# Recognition of the MopA helical surface by a nanobody

A protein surface that mixes charged and nonpolar side chains poses a double problem: a binder must cover the hydrocarbon while leaving each charge with water or a polar partner. The site studied here, on the molybdenum-pterin-binding protein MopA from Alphaproteobacteria, was largely helical, with leucines, valines and isoleucines set among lysines and carboxylates.

Target sequence: MKDDLSVNKDISLRINLGTRPIFGHGKAKLLDAILVHGSISAAARKIGMSYRRAWLLTDAMNQDFKSPLIESSLGGKGGGGAKLTEEGIKVLNLFRSMEKKAQKSLINEKKLFSSFINFNDEE

Starting nanobody sequence: EVQLVESGGGVVQPGGSLRLSCAASGFTLSEYTMYWYRQAAGIERELIASIDSYGDTMYADSVKGRFTISRDNSENTMYLQMNSLRAEDTGLYYCVKPPEITEAVLRSSNLFHWGQGTLVTVSS

Co-folded model of the target and the binder:
């Protein structure tokens, strides 16, 4: 039975500092992709993001946190490798934990909200 | 207590297939991004596939199109279907869980949980 909002990426979190966006689903997805693919360009291709946008997001993350989240090797013929720092892994995992808690805390409200949604499966 | 037990490794000819299993206990597998890593002798561990709590998957280029990560939530088990195996796929395969986030974990090094590994040998 698949009439549950939780199956379809139904809730997302965004962390802001005042009006400045700090972290959210998009940046978390990019970090996951960098972890798997080992480069910013390969990660961007996997998630359907331009290289320029992916680079800007990694630069923003490295500026917005006390320590860099991503290490990259620049100028190399090896395609400019990238990996998460220990801090990047901690930030990513903490954000995923926050998403999980939000999903669990809203189980009842999500069921109530689902009663208003038109689940048209024949599309 | 978190436990991850891999199985399904073995010896297979090039072009063959294997299906690895990772039975999880002590936590709900579908609530975490789960990973498959592999390690060939004398080489650093390579992250080859992941599946997140939404069911979205990612694959390293070295295995894309040949390997499929999946899970069965009712069995609390993750799988890696490996097709078109090559000699370079030989290695020890691990399933991996990210740490539970606590204040102690934030102050120490990241403590990912690793299974014991299952050996895959692709021999000509």
């Amino acid at each position: 039975m698949k009439d549950d909002l939780s199956v379809n990426k139904d809730i997302s979190l965004r962390i802001n500092l005042g009006t400045r966006p700090i972290f959210g689903h998009g940046k978390a997805k990019l970090l996951d992709a960098i972890l798997v693919h080992g480069s910013i360009s390969a990660a961007a291709r996997k998630i359907g993001m331009s290289y320029r946008r992916a680079w800007l997001l990694t630069d923003a993350m490295n500026q917005d946190f006390k320590s860099p989240l991503i290490e990259s090797s620049l100028g190399g013929k090896g395609g400019g490798g990238a990996k998460l720092t220990e801090e990047g892994i901690k930030v990513l995992n903490l954000f995923r934990s926050m998403e999980k808690k939000a999903q669990k805390s809203l189980i009842n409200e999500k069921k109530l909200f689902s009663s208003f949604i038109n689940f048209n499966d024949e599309e | 207590e978190v436990q991850l037990v891999e199985s399904g490794g073995g010896v297979v000819q090039p072009g063959g297939s294997l299906r690895l299993s990772c039975a999880a206990s002590g936590f709900t597998l579908s609530e975490y991004t789960m990973y498959w890593y592999r390690q060939a002798a004398g080489i650093e561990r390579e992250l080859i596939a992941s599946i997140d709590s939404y069911g979205d998957t990612m694959y390293a280029d070295s295995v894309k199109g040949r390997f499929t990560i999946s899970r069965d939530n009712s069995e609390n088990t993750m799988y890696l279907q490996m097709n078109s195996l090559r000699a370079e796929d030989t290695g020890l395969y691990y399933c991996v869980k990210p740490p539970e986030i606590t204040e102690a974990v934030l102050r120490s090094s990241n403590l990912f949980h690793w299974g014991q590994g299952t050996l895959v040998t692709v021999s000509s």

All structures and binding outcomes below were computed, not measured. Residues are numbered sequentially along each chain, without an antibody numbering scheme. Each step made replacements in the parent, the best binder up to that point, and was judged against it.

Step 1. The replacements were E31D/V105G/N110W. In CDR1, binder Glu31 lay against target Lys100 and formed a salt bridge with Lys104. In CDR3, Val105 grazed target Lys90, and Asn110 made a backbone hydrogen bond with target Glu86. The variant was predicted to bind more weakly than the parent. It had no reliable bound geometry, and no single replacement could be blamed.

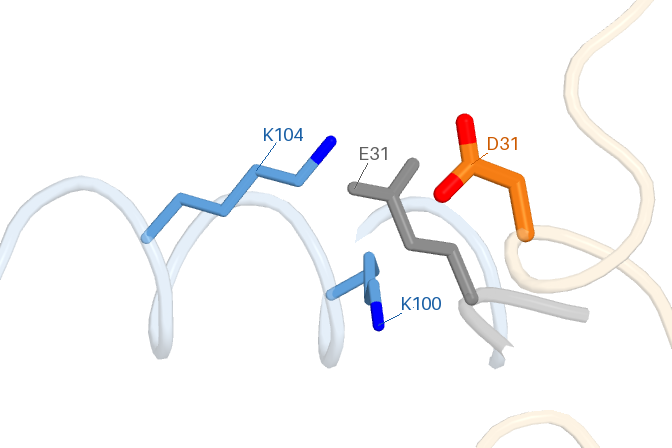
E31D beside target Lys100 and Lys104, with the old side chain gray, the new one orange and target residues blue. These views use one predicted model apiece and draw its polar contacts as dashes; the discussion ignores those that don't recur across predictions.

Step 2. E31D/Y35H/M58R combined the same shortened acid with changes at binder Tyr35, which touched target Leu35, and Met58 in CDR2, which covered target Asp32, Ala33, Val36 and Lys46. The combination was likely a setback. Its contacts were uncertain, though arginine may have been poorly suited to a partly nonpolar patch bordered by lysine.

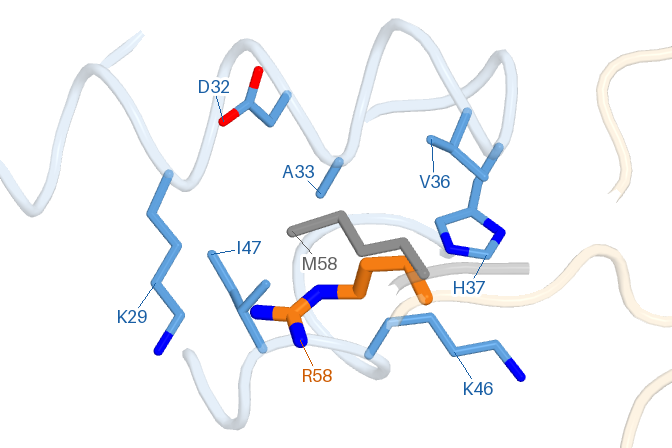
M58R among target Asp32, Ala33, Val36 and Lys46.

Step 3. Y35L alone exchanged the binder ring resting on target Leu35 for a branched aliphatic group. In the model, it appeared to leave the nanobody worse at binding. No dependable placement emerged, but the result suggested that hydrophobicity could not substitute for tyrosine's shape or reach.

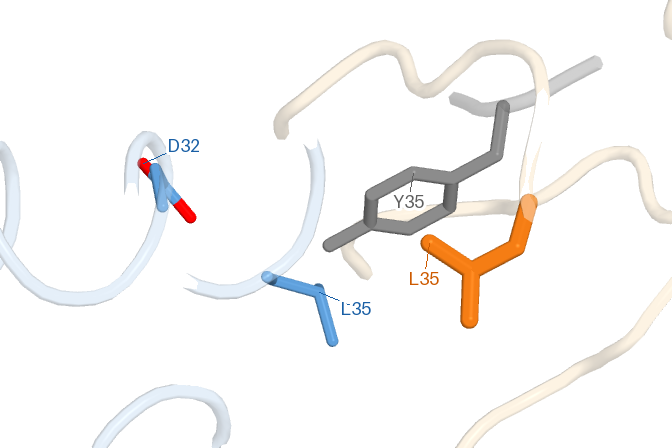
Binder Y35L near target Asp32 and Leu35.

Step 4. Y54W/Y59R/L106I altered CDR2 and CDR3. Binder Tyr54 leaned on target Lys9, while Tyr59 and Leu106 made backbone hydrogen bonds with target His37 and Lys90, respectively. In simulations, the variant was predicted to bind less favorably than the parent. Its orientation was unsettled, and the cause remained unassigned.

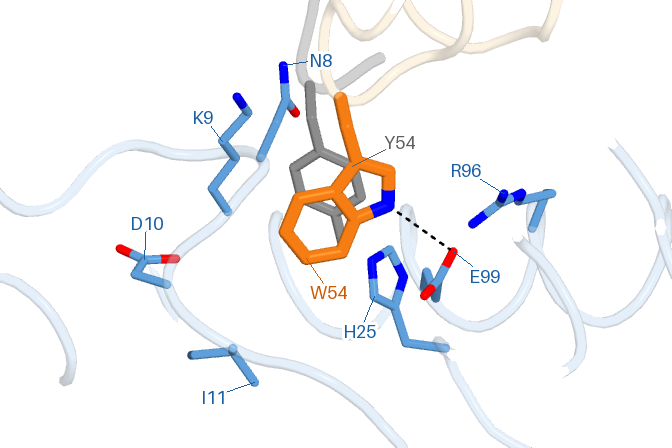
Y54W near target Lys9, Arg96 and Glu99.

Step 5. L106Q put an amide on the binder residue that shared a backbone hydrogen bond with target Lys90. Predicted affinity was lost as a result. The new contacts could not be trusted, but since glutamine retains the same backbone, the leucine side chain itself probably mattered.

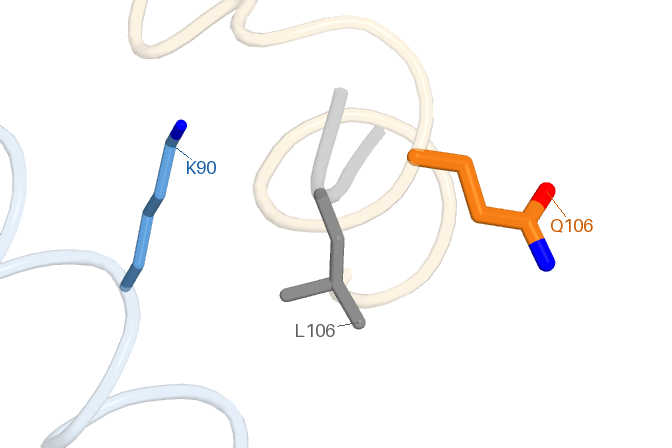
L106Q beside target Lys90.

Step 6. N110R introduced a cation at binder Asn110, which had a backbone hydrogen bond with target Glu86. Relative to the parent, computed binding was weaker. Nearby opposite charges evidently did not ensure a gain, although the complex was too poorly defined to show why.

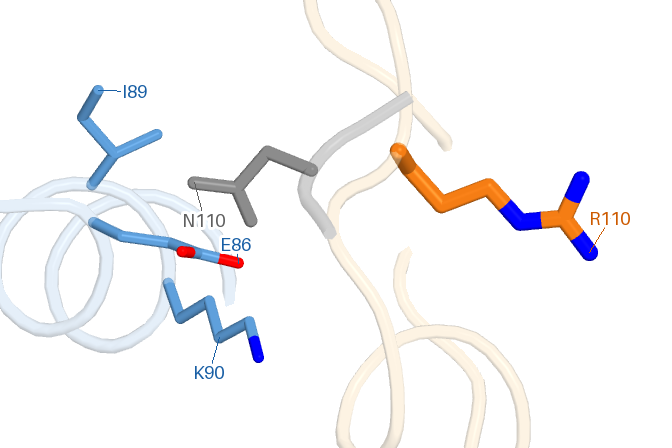
N110R near target Glu86, Ile89 and Lys90.

Step 7. L106E placed a carboxylate at binder Leu106, the hydrogen-bonding neighbor of target Lys90. It was predicted to be a setback. No salt bridge could be established from the uncertain structure. As with glutamine, a polar group may have been a poor trade for hydrocarbon that could lie along lysine's methylene chain.

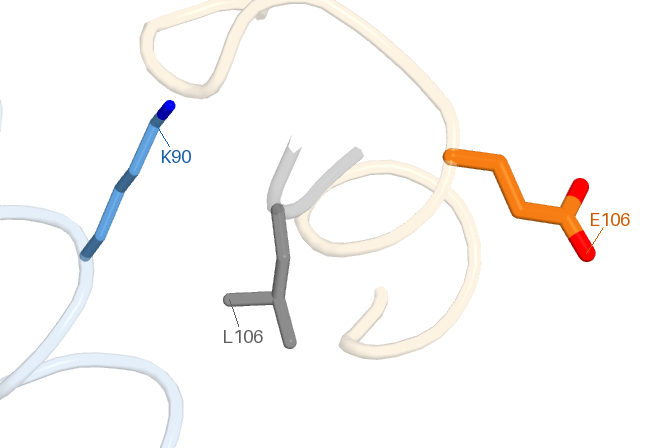
L106E superimposed on the parent's pose beside target Lys90.

Step 8. F112L removed the aromatic ring of binder Phe112, which rested on target Ile89 near the end of CDR3. The modelled nanobody appeared worse at binding. It lacked a clear docking position; the smaller leucine perhaps covered the isoleucine less well.

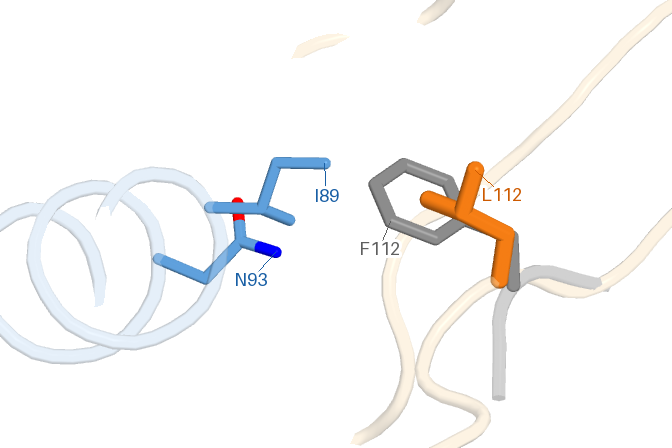
F112L superimposed on the parent's pose near target Ile89 and Asn93.

Step 9. I101N made a polar residue of binder Ile101, in CDR3, which sat against target Asn93 and Leu94. The simulated complex was less favorable than the parent's. Its geometry was doubtful, but loss of nonpolar contact with the leucine was a plausible cause.

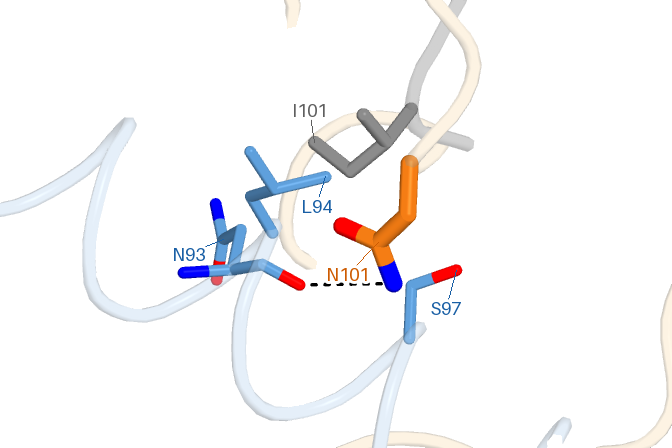
I101N facing target Asn93, Leu94 and Ser97.

Step 10. Y54D/D56E/I101F changed binder Tyr54 and Asp56, which met target Lys9 through packing and a salt bridge, respectively, and enlarged binder Ile101 opposite target Asn93 and Leu94. Computed affinity fell. Without a credible bound structure, the effects of the acids and the new ring could not be separated.

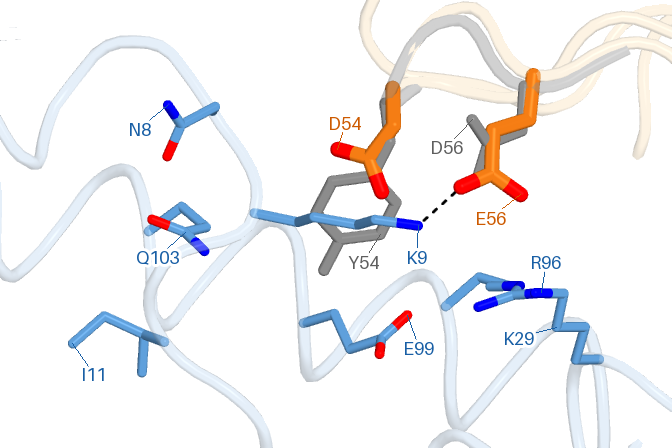
Y54D/D56E near target Lys9, Lys29 and Glu99.

Step 11. I101R substituted a long cation for the binder isoleucine touching target Asn93 and Leu94. This variant was expected to bind more weakly than the parent. The arginine could not be located with confidence, but both its length and the cost of desolvating it may have counted against it.

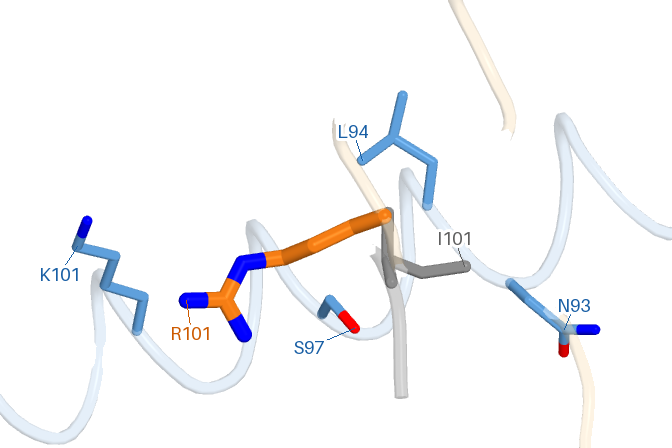
I101R near target Asn93, Leu94, Ser97 and Lys101.

Step 12. F112T put a small hydroxyl-bearing residue where the binder's ring met target Ile89. It was likely a setback. Although its contacts were unresolved, it agreed with the leucine result in suggesting a need for a broad aromatic surface.

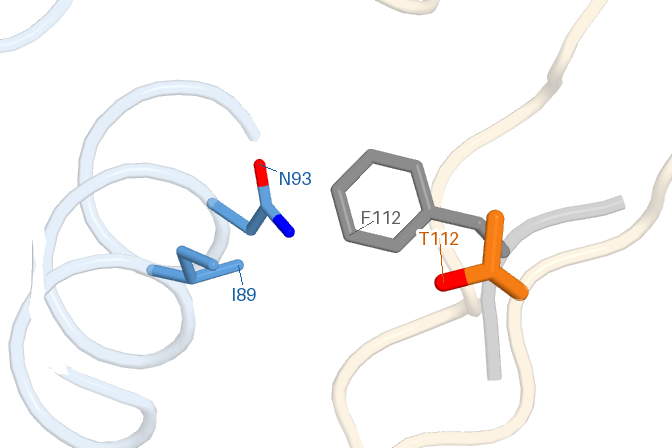
F112T beside target Ile89 and Asn93.

Step 13. I101Y presented a phenol to target Asn93 and Leu94 in place of the binder's isoleucine. In the model, binding appeared poorer, and no convincing arrangement was found. Taken with asparagine and arginine, tyrosine suggested that this position preferred a compact aliphatic group.

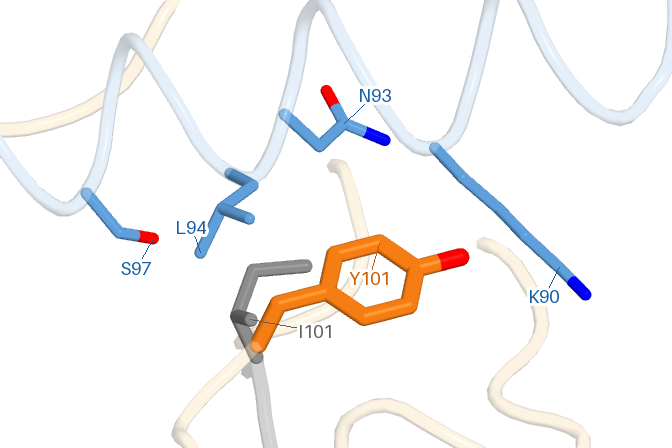
I101Y near target Lys90, Asn93, Leu94 and Ser97.

Step 14. E31D/S109K/F112Y changed binder Glu31, adjoining target Lys100 and Lys104; Ser109, which only brushed target Glu86; and Phe112, on target Ile89. In simulations, the variant was predicted to bind more favorably, and it became the parent. Binder Asp31 preserved the packing and salt bridge, while Lys109 still scarcely reached target Glu86. Tyr112 stayed on target Ile89 and added a hydrogen bond to Asn93, and binder Asn110 gained one to target Glu86. These bonds may have helped, but this step alone could not apportion credit.

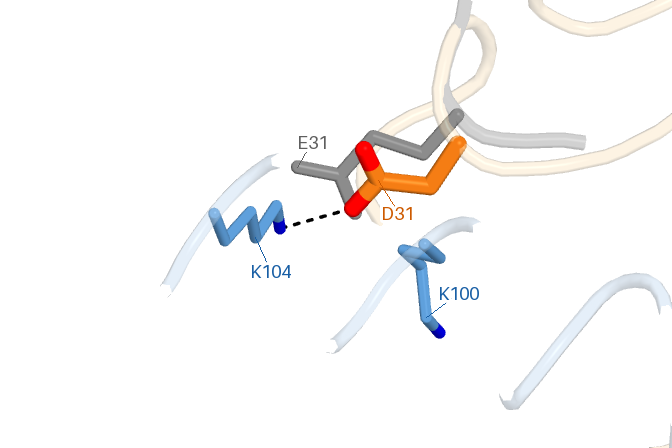
E31D beside target Lys100 and Lys104.

Step 15. Y35Q exchanged binder Tyr35, the partner of target Leu35, for a flexible amide. A large amount of predicted affinity was lost, and the binding mode was uncertain. Since leucine had also fared poorly here, the aromatic side chain was probably important.

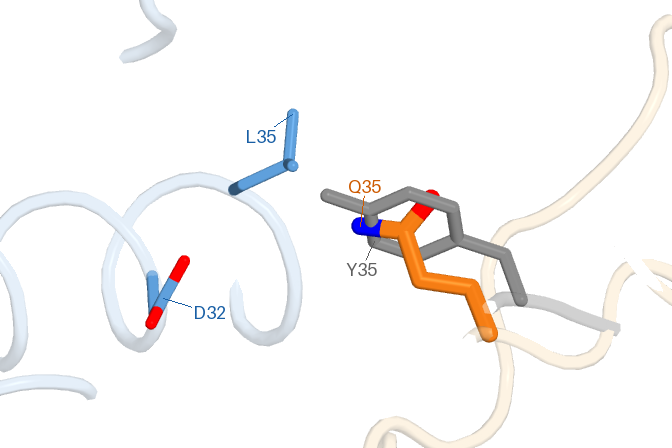
Binder Y35Q near target Asp32 and Leu35.

Step 16. Y32T/D56S/Y112R altered all three loops. Binder Tyr32 hydrogen-bonded to target Lys100, Asp56 formed salt bridges with target Lys9 and Lys29, and Tyr112 engaged target Ile89 and Asn93. Against the parent, predicted binding was far weaker. No firm contacts could be assigned, but several polar pairings had presumably been lost together.

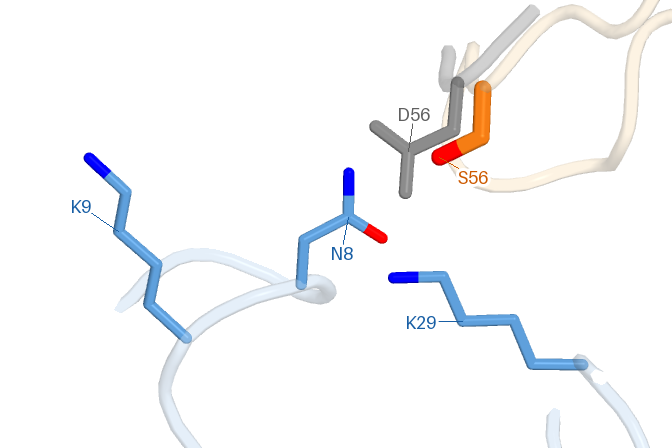
D56S near target Asn8, Lys9 and Lys29.

Step 17. Y112F removed only the hydroxyl from binder Tyr112, which lay on target Ile89 and hydrogen-bonded to Asn93. The reversion was likely a setback, and its structure was indeterminate. Because binder Asp31 and Lys109 remained, the comparison isolated a contribution from the hydroxyl, plausibly through that hydrogen bond.

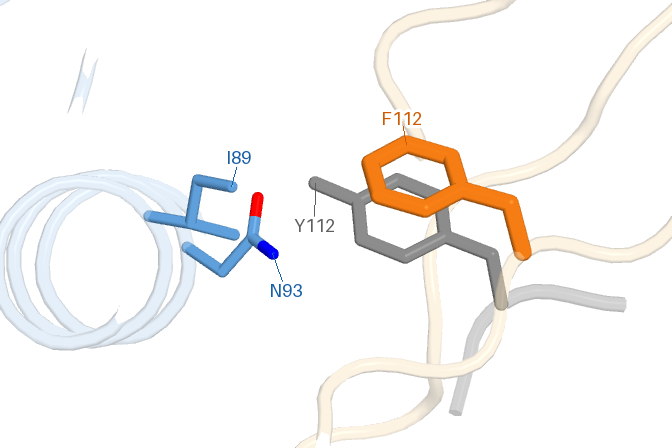
Y112F beside target Ile89 and Asn93.

Step 18. P99M replaced binder Pro99, a conformationally restricted CDR3 residue in marginal contact with target Asn93. In the model, it left the nanobody far better at binding, and it was retained. The methionine itself made no persistent target contact. Elsewhere, binder Lys109 gained packing and a salt bridge with target Glu86, and Leu111 settled onto target Ile89. Binder Tyr54 lost contact with target Glu99, Asp56 its salt bridge to target Lys9, and Ser108 its backbone hydrogen bond with target Lys90. The benefit was probably indirect, with removal of proline letting the loop seat differently.

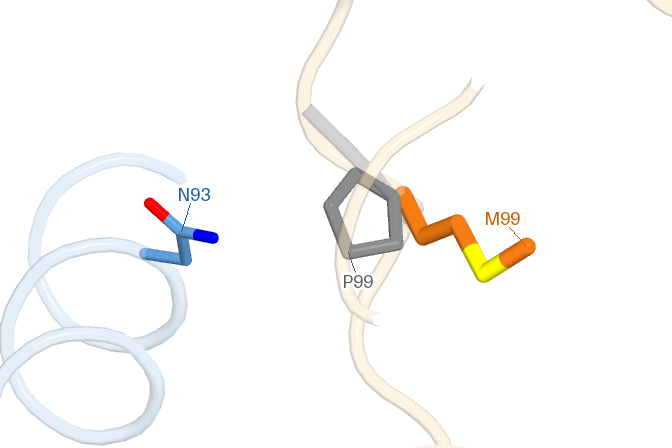
P99M near target Asn93.

The best design overall carried E31D/P99M/S109K/F112Y and was predicted to bind far better than the starting nanobody, with moderate confidence in its interface.

Final sequence: EVQLVESGGGVVQPGGSLRLSCAASGFTLSDYTMYWYRQAAGIERELIASIDSYGDTMYADSVKGRFTISRDNSENTMYLQMNSLRAEDTGLYYCVKPMEITEAVLRSKNLYHWGQGTLVTVSS

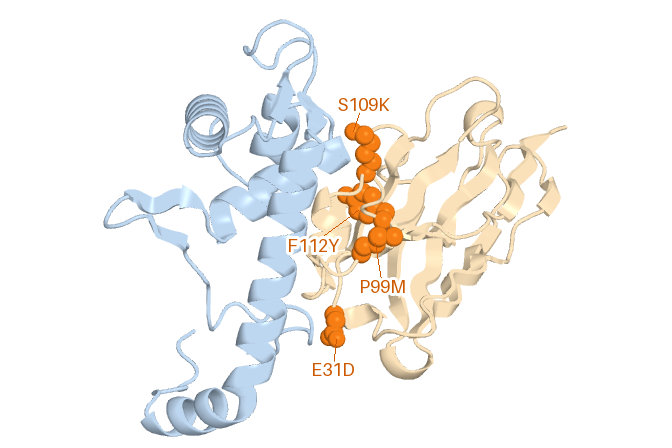
The final complex, with the target pale blue, the binder pale orange and side chains differing from the start as orange spheres.

The predictions favored a binder with closely fitted nonpolar contacts: tyrosine at 35 against target Leu35, compact isoleucine at 101 against target Asn93 and Leu94, leucine at 106 along target Lys90, and an aromatic ring at 112 over target Ile89. Tyrosine outperformed phenylalanine there, although its hydrogen bond was not among the final contacts. Binder Met58 and framework Leu47 covered the patch around target Val36, but neither was varied alone.

The favored design also answered the target's charges. Binder Asp31, Asp56 and Glu100 paired with target Lys104, Lys29 and Lys100, respectively; binder Tyr32 hydrogen-bonded to target Lys100, and binder Lys109 paired with target Glu86. Methionine was preferred to proline at binder position 99, apparently for the sake of loop shape. The predictions disfavored removing the binder's rings at 35 or 112, placing polar or bulky groups at 101, making 106 polar, and adding a charge, as in L106E or N110R, merely because its opposite lay nearby.